Single replacements in an antibody Fv modelled against a DUF2007 domain-containing protein

The target was a DUF2007 domain-containing protein from the Terrabacteria group.

Target sequence: MARPKTLVAAAEFDDRSQAEEAWALLNDAGIPANVETDPGPLGRRVVSRVFVHRRDLDEAQRVLTPYVTGLG

Starting Fv, numbered sequentially along each chain: VH: QVQLPESGPRLVKPSETLSLTCSVSGESITNKHYAWTWIRQHPGKGLEWIGNIYSKGVRIYSPSLKTRLTISIDTSKNQFYLRLNSATAADTAVYYCARILIIKLSDLIVLQSMDVWGQGTTVTVSS VL: DIVMTQSPLSLPVTPGEPASISCRSSQSVVDDDGNNLLDWYLQKPGQSPQLLIYLASNRFSGVPDRFSGSGSGTYFTLKISRVEAEDVGVYYCMQSIKNPWTFGQGTKVEIK

Predicted complex (target, then binder):
């Protein structure tokens, strides 16, 4: 399934549950997001990413920063 | 006295994978107040940020490199890694690992500054 | 990307005299709480960079008080009140408000 070019990854996770927590934070902030789990750029490694619209990327990363840095 | 020596091959052939290790001593890489980063310095140029890895494995990459880039962590060895596949001459640089000091400024704002740097390792991509 | 532009690129100085380096960002580096997410780093000859200033104006631990940072928004200044021989090297500003994090091109400070 091809991802629209307007969607960009805001962060990459080894654990899908972390990506889903990030998704929940974005939804709480009113930012539409999707979680996808697929092989990483180097093949068999499984990764989860949270995708947002390109126009929302800056705001999404600001909202996610406390979670990503382990402060929330 | 935290130290972050970088190691890995100094010569990489075009199209092959550039792989580096940062060995952290004097501090646990699982400490939540720190994160870890790779930065490179091209010949005759300034500094370029590559990407961050956080204590639980969350990664944020530079957009220009993200399709070729993997940063990973091994907590049992207290090391984190850089892999950059499909190397070209443009990847020739001095590579630094560094520690990011994380300080909560507010509920939404976090300081992230590189307070400890490795000594740097030169990687040349050439035939 | 936020482009960080430093001036001057080369700054020859006489020991004991002041030095001033400017850094301009193509977009604001101010967060929603008014913090300027701007760092200054010094790379001495043959060494790795070291943190001097964070949040535009705060000296990192162990940095001499002859170093001071100021500015806000898109324009920042690093000043050395009296340059010493150990202050030679390349100074970089860096912003961390937006991915990718970006550095200025560097200002080389050297003794005349």
């Amino acid at each position: 399934m091809a991802r629209p070019k307007t969607l960009v990854a805001a962060a990459e996770f080894d654990d899908r549950s972390q990506a889903e927590e990030a998704w929940a934070l974005l939804n709480d902030a009113g930012i539409p997001a999707n979680v996808e789990t697929d092989p990483g750029p180097l093949g068999r490694r499984v990764v989860s990413r949270v995708f947002v619209h390109r126009r929302d990327l800056d705001e999404a990363q600001r909202v996610l920063t406390p979670y990503v840095t382990g402060l929330g | 006295q935290v130290q972050l020596p970088e190691s890995g091959p100094r010569l990489v052939k075009p199209s092959e994978t550039l792989s580096l290790t940062c060995s952290v001593s004097g501090e646990s890489i699982t400490n939540k107040h720190y994160a870890w980063t790779w930065i490179r310095q091209h010949p005759g140029k300034g500094l370029e940020w590559i990407g961050n890895i956080y204590s639980k494995g969350v990664r944020i990459y530079s957009p220009s490199l993200k399709t070729r880039l993997t940063i990973s962590i091994d907590t049992s060895k207290n090391q984190f890694y850089l892999r950059l596949n499909s190397a070209t001459a443009a990847d020739t640089a001095v590579y630094y690992c560094a520690r990011i000091l994380i300080i909560k400024l507010s509920d939404l704002i976090v300081l992230q500054s590189m307070d400890v740097w490795g000594q740097g390792t030169t990687v040349t991509v050439s035939s | 990307d936020i482009v960080m532009t430093q001036s001057p690129l080369s700054l020859p100085v006489t020991p004991g005299e002041p030095a001033s380096i400017s850094c301009r960002s193509s977009q604001s580096v101010v967060d929603d709480d008014g913090n300027n997410l701007l760092d200054w780093y010094l790379q001495k000859p043959g060494q790795s960079p070291q943190l001097l200033i964070y949040l535009a104006s705060n000296r990192f631990s162990g940095v001499p008080d002859r170093f001071s940072g100021s500015g806000s928004g898109t324009y920042f200044t690093l000043k050395i009140s009296r340059v010493e021989a150990e202050d030679v090297g390349v100074y970089y500003c860096m912003q961390s408000i937006k991915n990718p994090w970006t550095f200025g091109q560097g200002t080389k400070v050297e003794i005349k």

All structures and binding effects described here were predicted by computation, and none is an experimental finding.

The first design carried light p.Lys98Tyr in CDR-L3, and its predicted binding improved over that of the starting Fv. The starting Fv could not be placed reliably on the target, so there were no lysine contacts to compare. The new tyrosine lay against Asp58 in a target helix. A lysine might seem the natural partner for an aspartate, but a broad, less flexible ring may have offered a better surface to rest on the helix. This design became the parent.

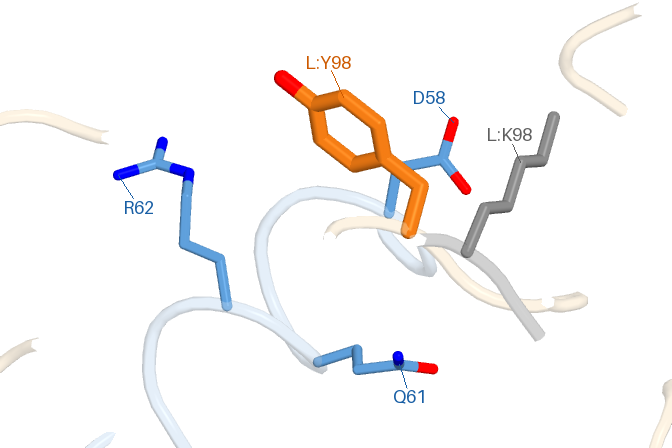
Light p.Lys98Tyr near target Asp58, Gln61 and Arg62, with the old side chain in gray, the new one in orange and target residues in blue. In every panel, a dashed line is a polar contact in that particular model; the text goes by what most predictions agree on, which may be fewer bonds.

Relative to the parent, heavy p.Arg59Ile in CDR-H2 made the Fv a far poorer predicted binder. Heavy Arg59 had lain against Glu12 in a target strand, with a hydrogen bond joining their backbones, and had formed salt bridges to target Glu12 and Asp14. With isoleucine, the model gave no dependable arrangement of the complex. A short, uncharged side chain cannot pair with these acidic residues, which probably explained the loss. The parent was kept.

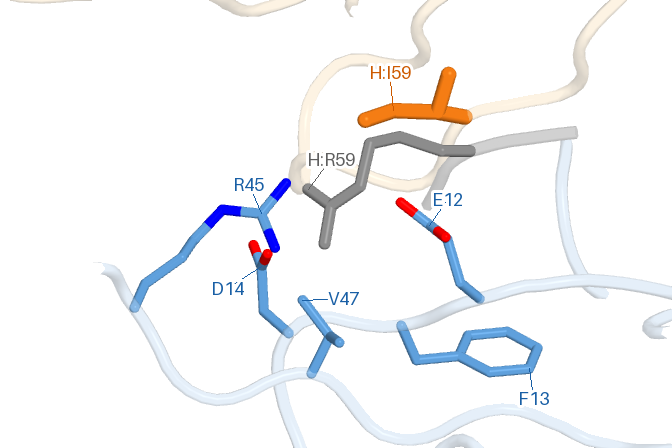
Heavy p.Arg59Ile near target Glu12, Phe13, Asp14, Arg45 and Val47.

With heavy p.Tyr54Phe in CDR-H2, the design roughly matched the parent in predicted binding. Both rings rested on target Val68 and Thr69, at the end of a helix, suggesting that the tyrosine hydroxyl contributed little. Elsewhere, heavy Lys56 gained a hydrogen bond to target Gln18 and heavy Ile102 reached target Leu71, while heavy Pro63, Lys66 and Gln112 lost contact with target Leu57, Val8 and Thr69, respectively. These shifts brought no clear net gain, and tyrosine was retained.

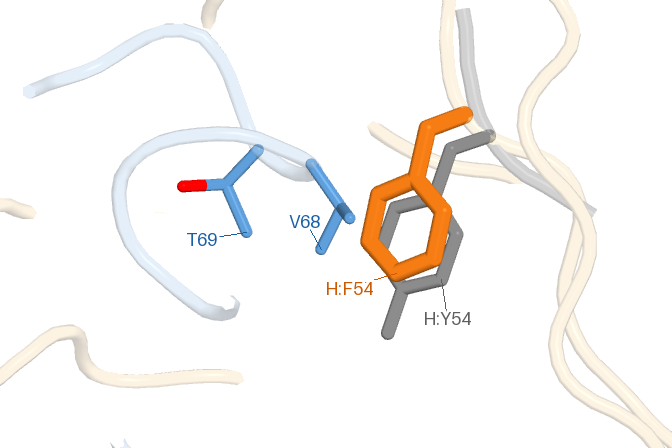
Heavy p.Tyr54Phe beside target Val68 and Thr69.

Heavy p.Tyr54Asn, at the same position, was expected to bind far worse than the parent. The tyrosine had covered target Val68 and Thr69, whereas the asparagine design could not be positioned with any certainty. Since phenylalanine had been tolerated, the likely requirement was a large nonpolar face against the methyl groups of these residues, which a small polar amide lacks. The replacement was discarded.

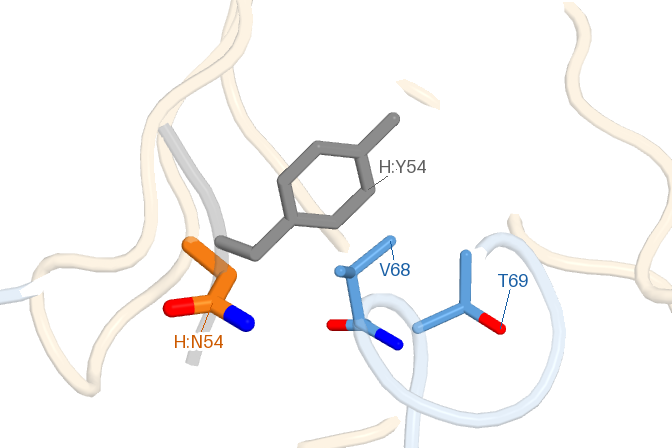
Heavy p.Tyr54Asn, laid onto the parent's pose, beside target Val68 and Thr69.

The next replacement was heavy p.Val110Tyr in CDR-H3, and predicted binding improved greatly. Valine had contacted target Thr65, Pro66 and Thr69. Tyrosine kept the first two and exchanged Thr69 for Leu71, in the target's C-terminal loop. Heavy Lys32 and Ile102 also came to rest on Leu71, and heavy Lys104 formed a hydrogen bond to the backbone of target Gly72. Heavy Ile60, Pro63 and Lys66 meanwhile lost contact with target Ala11, Leu57 and Val8, respectively. Aromatic rings pack well against proline and leucine, and the longer side chain plausibly bridged the helix and the tail, helping to enclose Leu71. This design became the parent.

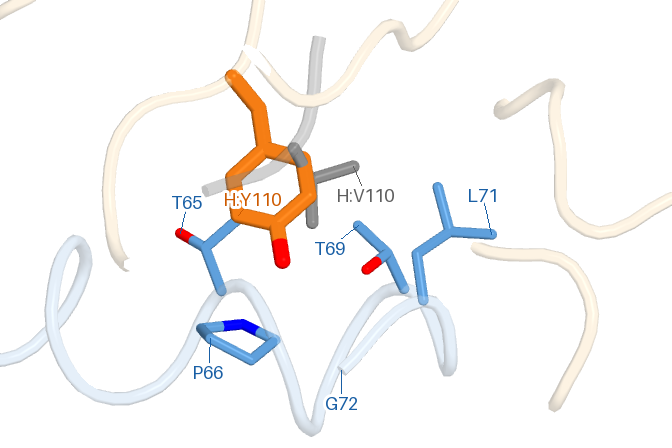
Heavy p.Val110Tyr among target Thr65, Pro66, Thr69, Leu71 and Gly72.

Compared with this parent, heavy p.Arg59Tyr gave a much weaker binder in the model. Tyrosine preserved the backbone hydrogen bond and packing that arginine had made with target Glu12, and it both touched and hydrogen-bonded to target Asp14. The salt bridges were gone, however. Heavy Leu108 also lost contact with target Pro66, and light Asn99 lost its hydrogen bond to target Gln61. A neutral hydrogen bond was apparently no substitute for a positive charge at this acidic patch, and arginine was retained.

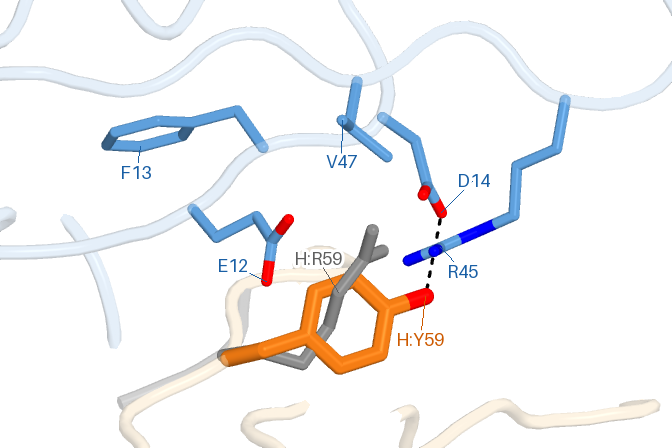
Heavy p.Arg59Tyr near target Glu12, Phe13, Asp14, Arg45 and Val47.

With heavy p.Tyr110Gly in place, the design fell far short of the parent in predicted binding. The ring that had spanned target Thr65, Pro66 and Leu71 was removed, and no reliable complex emerged. Glycine offers no side chain for packing and may also have loosened CDR-H3. Taken with the valine result, this suggested that the site rewarded enough bulk to reach from the helix to the tail. The parent was unchanged.

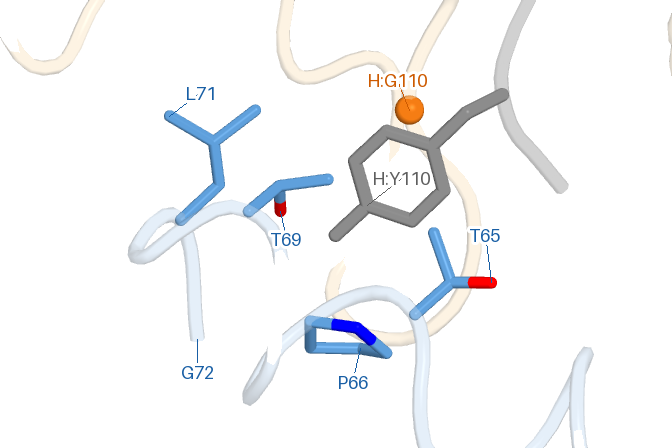
Heavy p.Tyr110Gly among target Thr65, Pro66, Thr69, Leu71 and Gly72.

Heavy p.Gln112Phe, also in CDR-H3, was predicted to bind better than the parent. Glutamine had only grazed target Thr65, whereas phenylalanine settled against target Thr69, the residue that heavy position 110 had given up on becoming tyrosine. Heavy Ile60 regained its contact with target Ala11, and heavy Leu108 lost one with target Val63. The gain probably came from exchanging a loosely engaged polar group for a ring able to cover the threonine's nonpolar surface. This design became the parent.

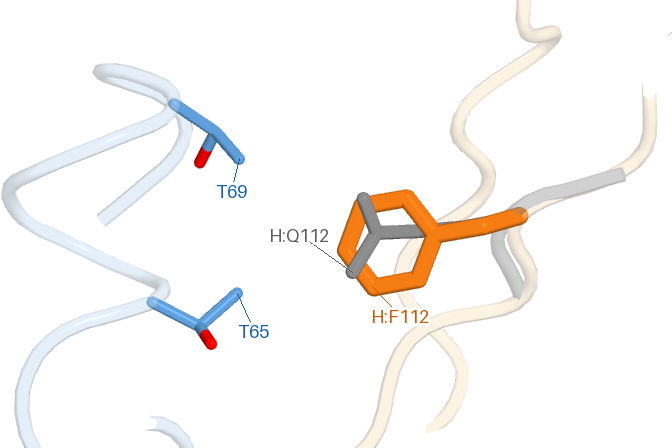
Heavy p.Gln112Phe beside target Thr65 and Thr69.

For light p.Ile97Asn in CDR-L3, predicted binding held at about the parent's level. Isoleucine had made only marginal contact with target Asp58 and Arg62, and the asparagine formed a hydrogen bond to Arg62 through its backbone. Such a bond does not need a particular side chain, and a polar contact at the edge of an interface may do little more than replace one with water. The replacement was not carried forward.

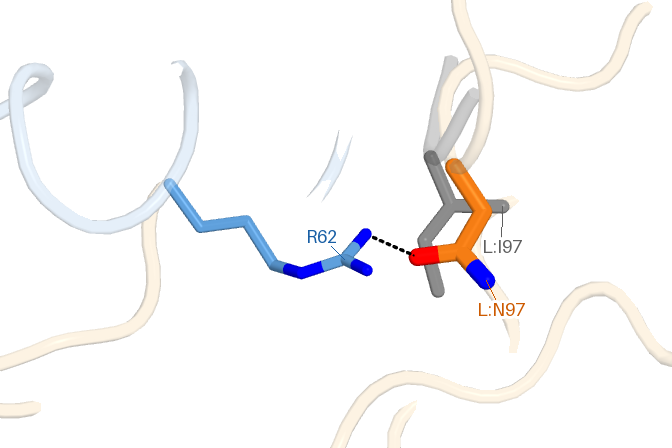
Light p.Ile97Asn beside target Arg62.

Relative to the parent, light p.Tyr98Phe yielded an essentially equivalent predicted binder. Phenylalanine lay against target Asp58 just as tyrosine had. The earlier advantage over lysine therefore seemed to come from the aromatic ring, with little help from the hydroxyl. Tyrosine stayed in the parent.

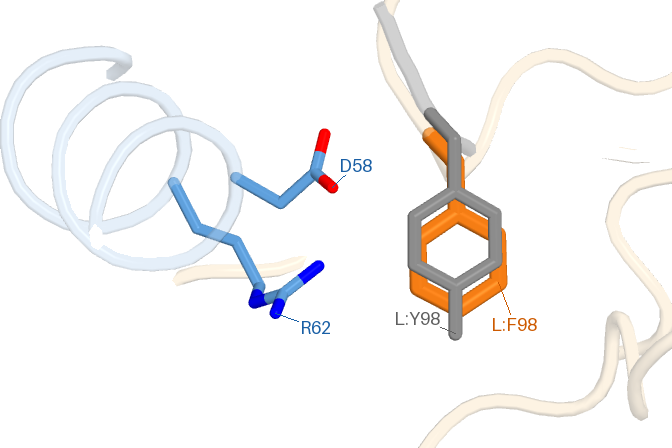
Light p.Tyr98Phe near target Asp58 and Arg62.

With heavy p.Arg59Phe, the design underperformed the parent by a wide margin in the prediction. Arginine had joined the target strand at Glu12 and paired with the charges of Glu12 and Asp14, but the phenylalanine design had no trustworthy placement. Like isoleucine and tyrosine, phenylalanine is uncharged, and its size evidently did not compensate. The design was set aside.

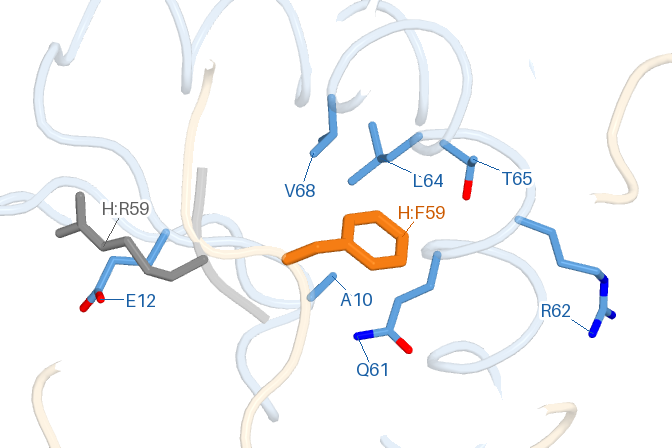
Heavy p.Arg59Phe with target Ala10, Glu12, Gln61, Arg62, Leu64, Thr65 and Val68.

Heavy p.Lys32Arg in CDR-H1 was expected to bind about as well as the parent. Lysine had lain along target Leu71, while arginine moved to the neighboring Gly70, touching it and hydrogen-bonding to its backbone. One contact with the tail was thus traded for another, apparently of similar value, and lysine was kept.

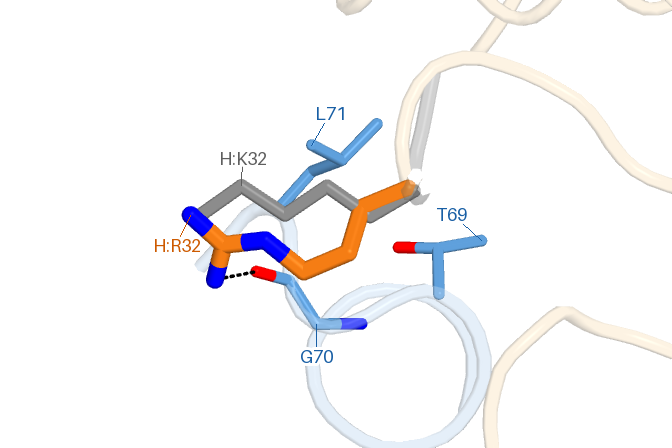
Heavy p.Lys32Arg near target Thr69, Gly70 and Leu71.

The following design carried heavy p.Val58Tyr in CDR-H2, and computed binding worsened sharply. Valine had fitted against both Phe13 in the target strand and Val68 in the target helix. With tyrosine, the model no longer settled on a convincing complex. The ring was probably too large for this hydrophobic space and may have disturbed the strand pairing of the adjacent heavy Arg59, although no other side chain was tried here. Valine was retained.

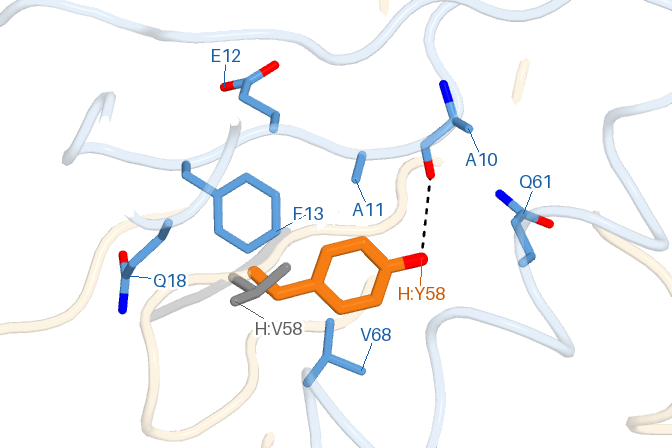
Heavy p.Val58Tyr with target Ala10, Ala11, Glu12, Phe13, Gln18, Gln61 and Val68.

Against the parent, heavy p.His33Tyr in CDR-H1 made the Fv a comparable predicted binder. Histidine and tyrosine each rested on target Leu71, and the larger ring found no additional partner. Either flat side chain appeared sufficient to cover this side of the leucine. The parent kept histidine.

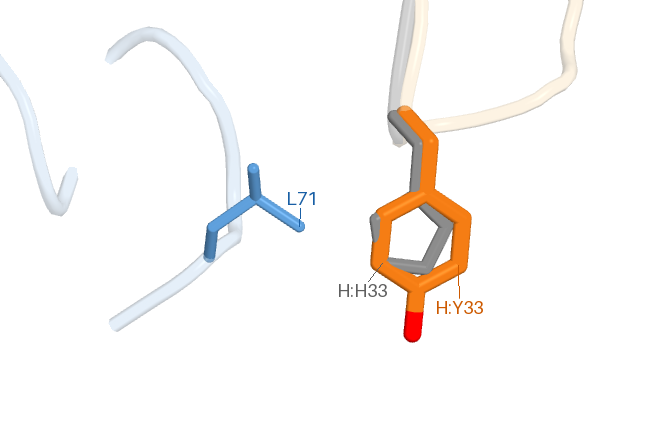
Heavy p.His33Tyr beside target Leu71.

With heavy p.Leu108Phe in CDR-H3, the design was about level with the parent in modelled binding. Leucine had touched target Pro66, and phenylalanine extended along the helix to Arg62 and Val63 as well. The contacts did not explain why this broader coverage brought no benefit. The replacement was not adopted.

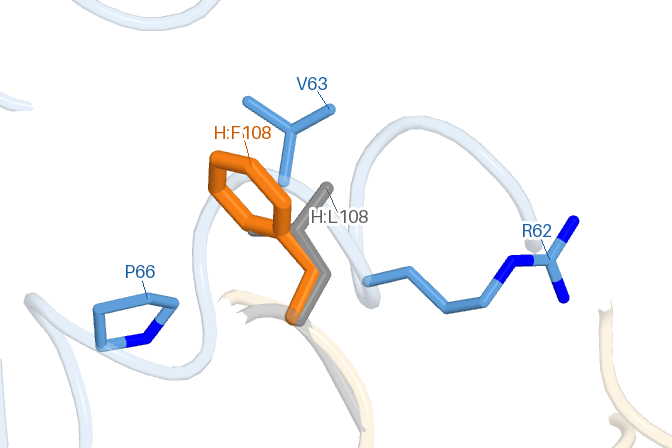
Heavy p.Leu108Phe near target Arg62, Val63 and Pro66.

Heavy p.Arg59Leu was predicted to bind much worse than the parent. Leucine maintained the backbone hydrogen bond and packing with target Glu12 but could not reproduce arginine's salt bridges to Glu12 and Asp14. Nearby, heavy Tyr61 lost its hydrogen bond to Glu12. As with tyrosine, keeping the backbone pairing was not enough, and the missing positive charge was the feature shared by every replacement at this position. Arginine remained in place.

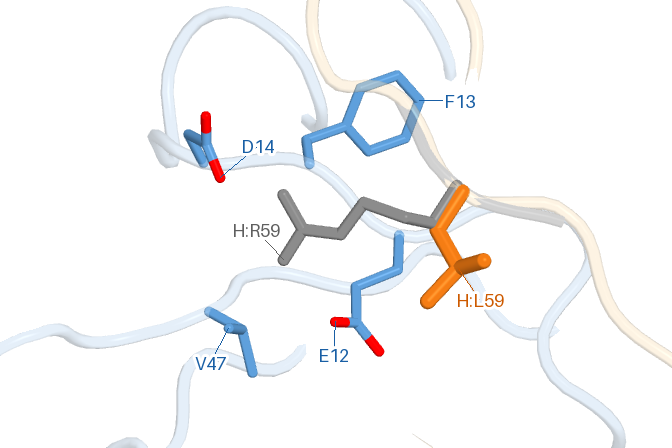
Heavy p.Arg59Leu near target Glu12, Phe13, Asp14 and Val47.

The best design overall combined heavy p.Val110Tyr/p.Gln112Phe with light p.Lys98Tyr. It was predicted to bind far better than the starting Fv, and its interface was modelled with confidence.

Final Fv: VH: QVQLPESGPRLVKPSETLSLTCSVSGESITNKHYAWTWIRQHPGKGLEWIGNIYSKGVRIYSPSLKTRLTISIDTSKNQFYLRLNSATAADTAVYYCARILIIKLSDLIYLFSMDVWGQGTTVTVSS VL: DIVMTQSPLSLPVTPGEPASISCRSSQSVVDDDGNNLLDWYLQKPGQSPQLLIYLASNRFSGVPDRFSGSGSGTYFTLKISRVEAEDVGVYYCMQSIYNPWTFGQGTKVEIK

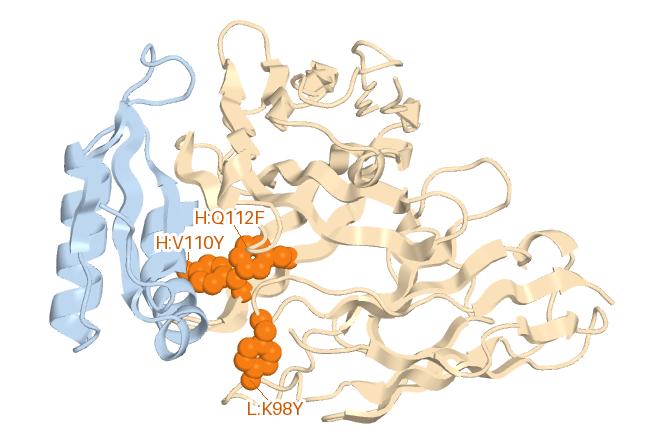
The final complex, with the target in pale blue, the Fv in pale orange and the side chains that differ from the start as orange spheres.

The predictions favored a binder that gripped the target's acidic strand edge while covering its C-terminal helix and tail. At the strand, they favored arginine at heavy 59, paired with target Glu12 and Asp14 and flanked by heavy Tyr61 on Glu12 and a compact valine at heavy 58 against target Phe13 and Val68. Along the helix and tail, they favored aromatic rings: tyrosine or phenylalanine at heavy 54 on target Val68 and Thr69, tyrosine at heavy 110 across target Thr65, Pro66 and Leu71, phenylalanine at heavy 112 on target Thr69, and tyrosine or phenylalanine at light 98 on target Asp58. Heavy 32, 33 and 108 and light 97 each tolerated the alternative tried, without a clear gain. The changes to avoid, according to the model, were removing the charge at heavy 59, placing a bulky ring at heavy 58, and exchanging the rings at heavy 54 or 110 for small residues.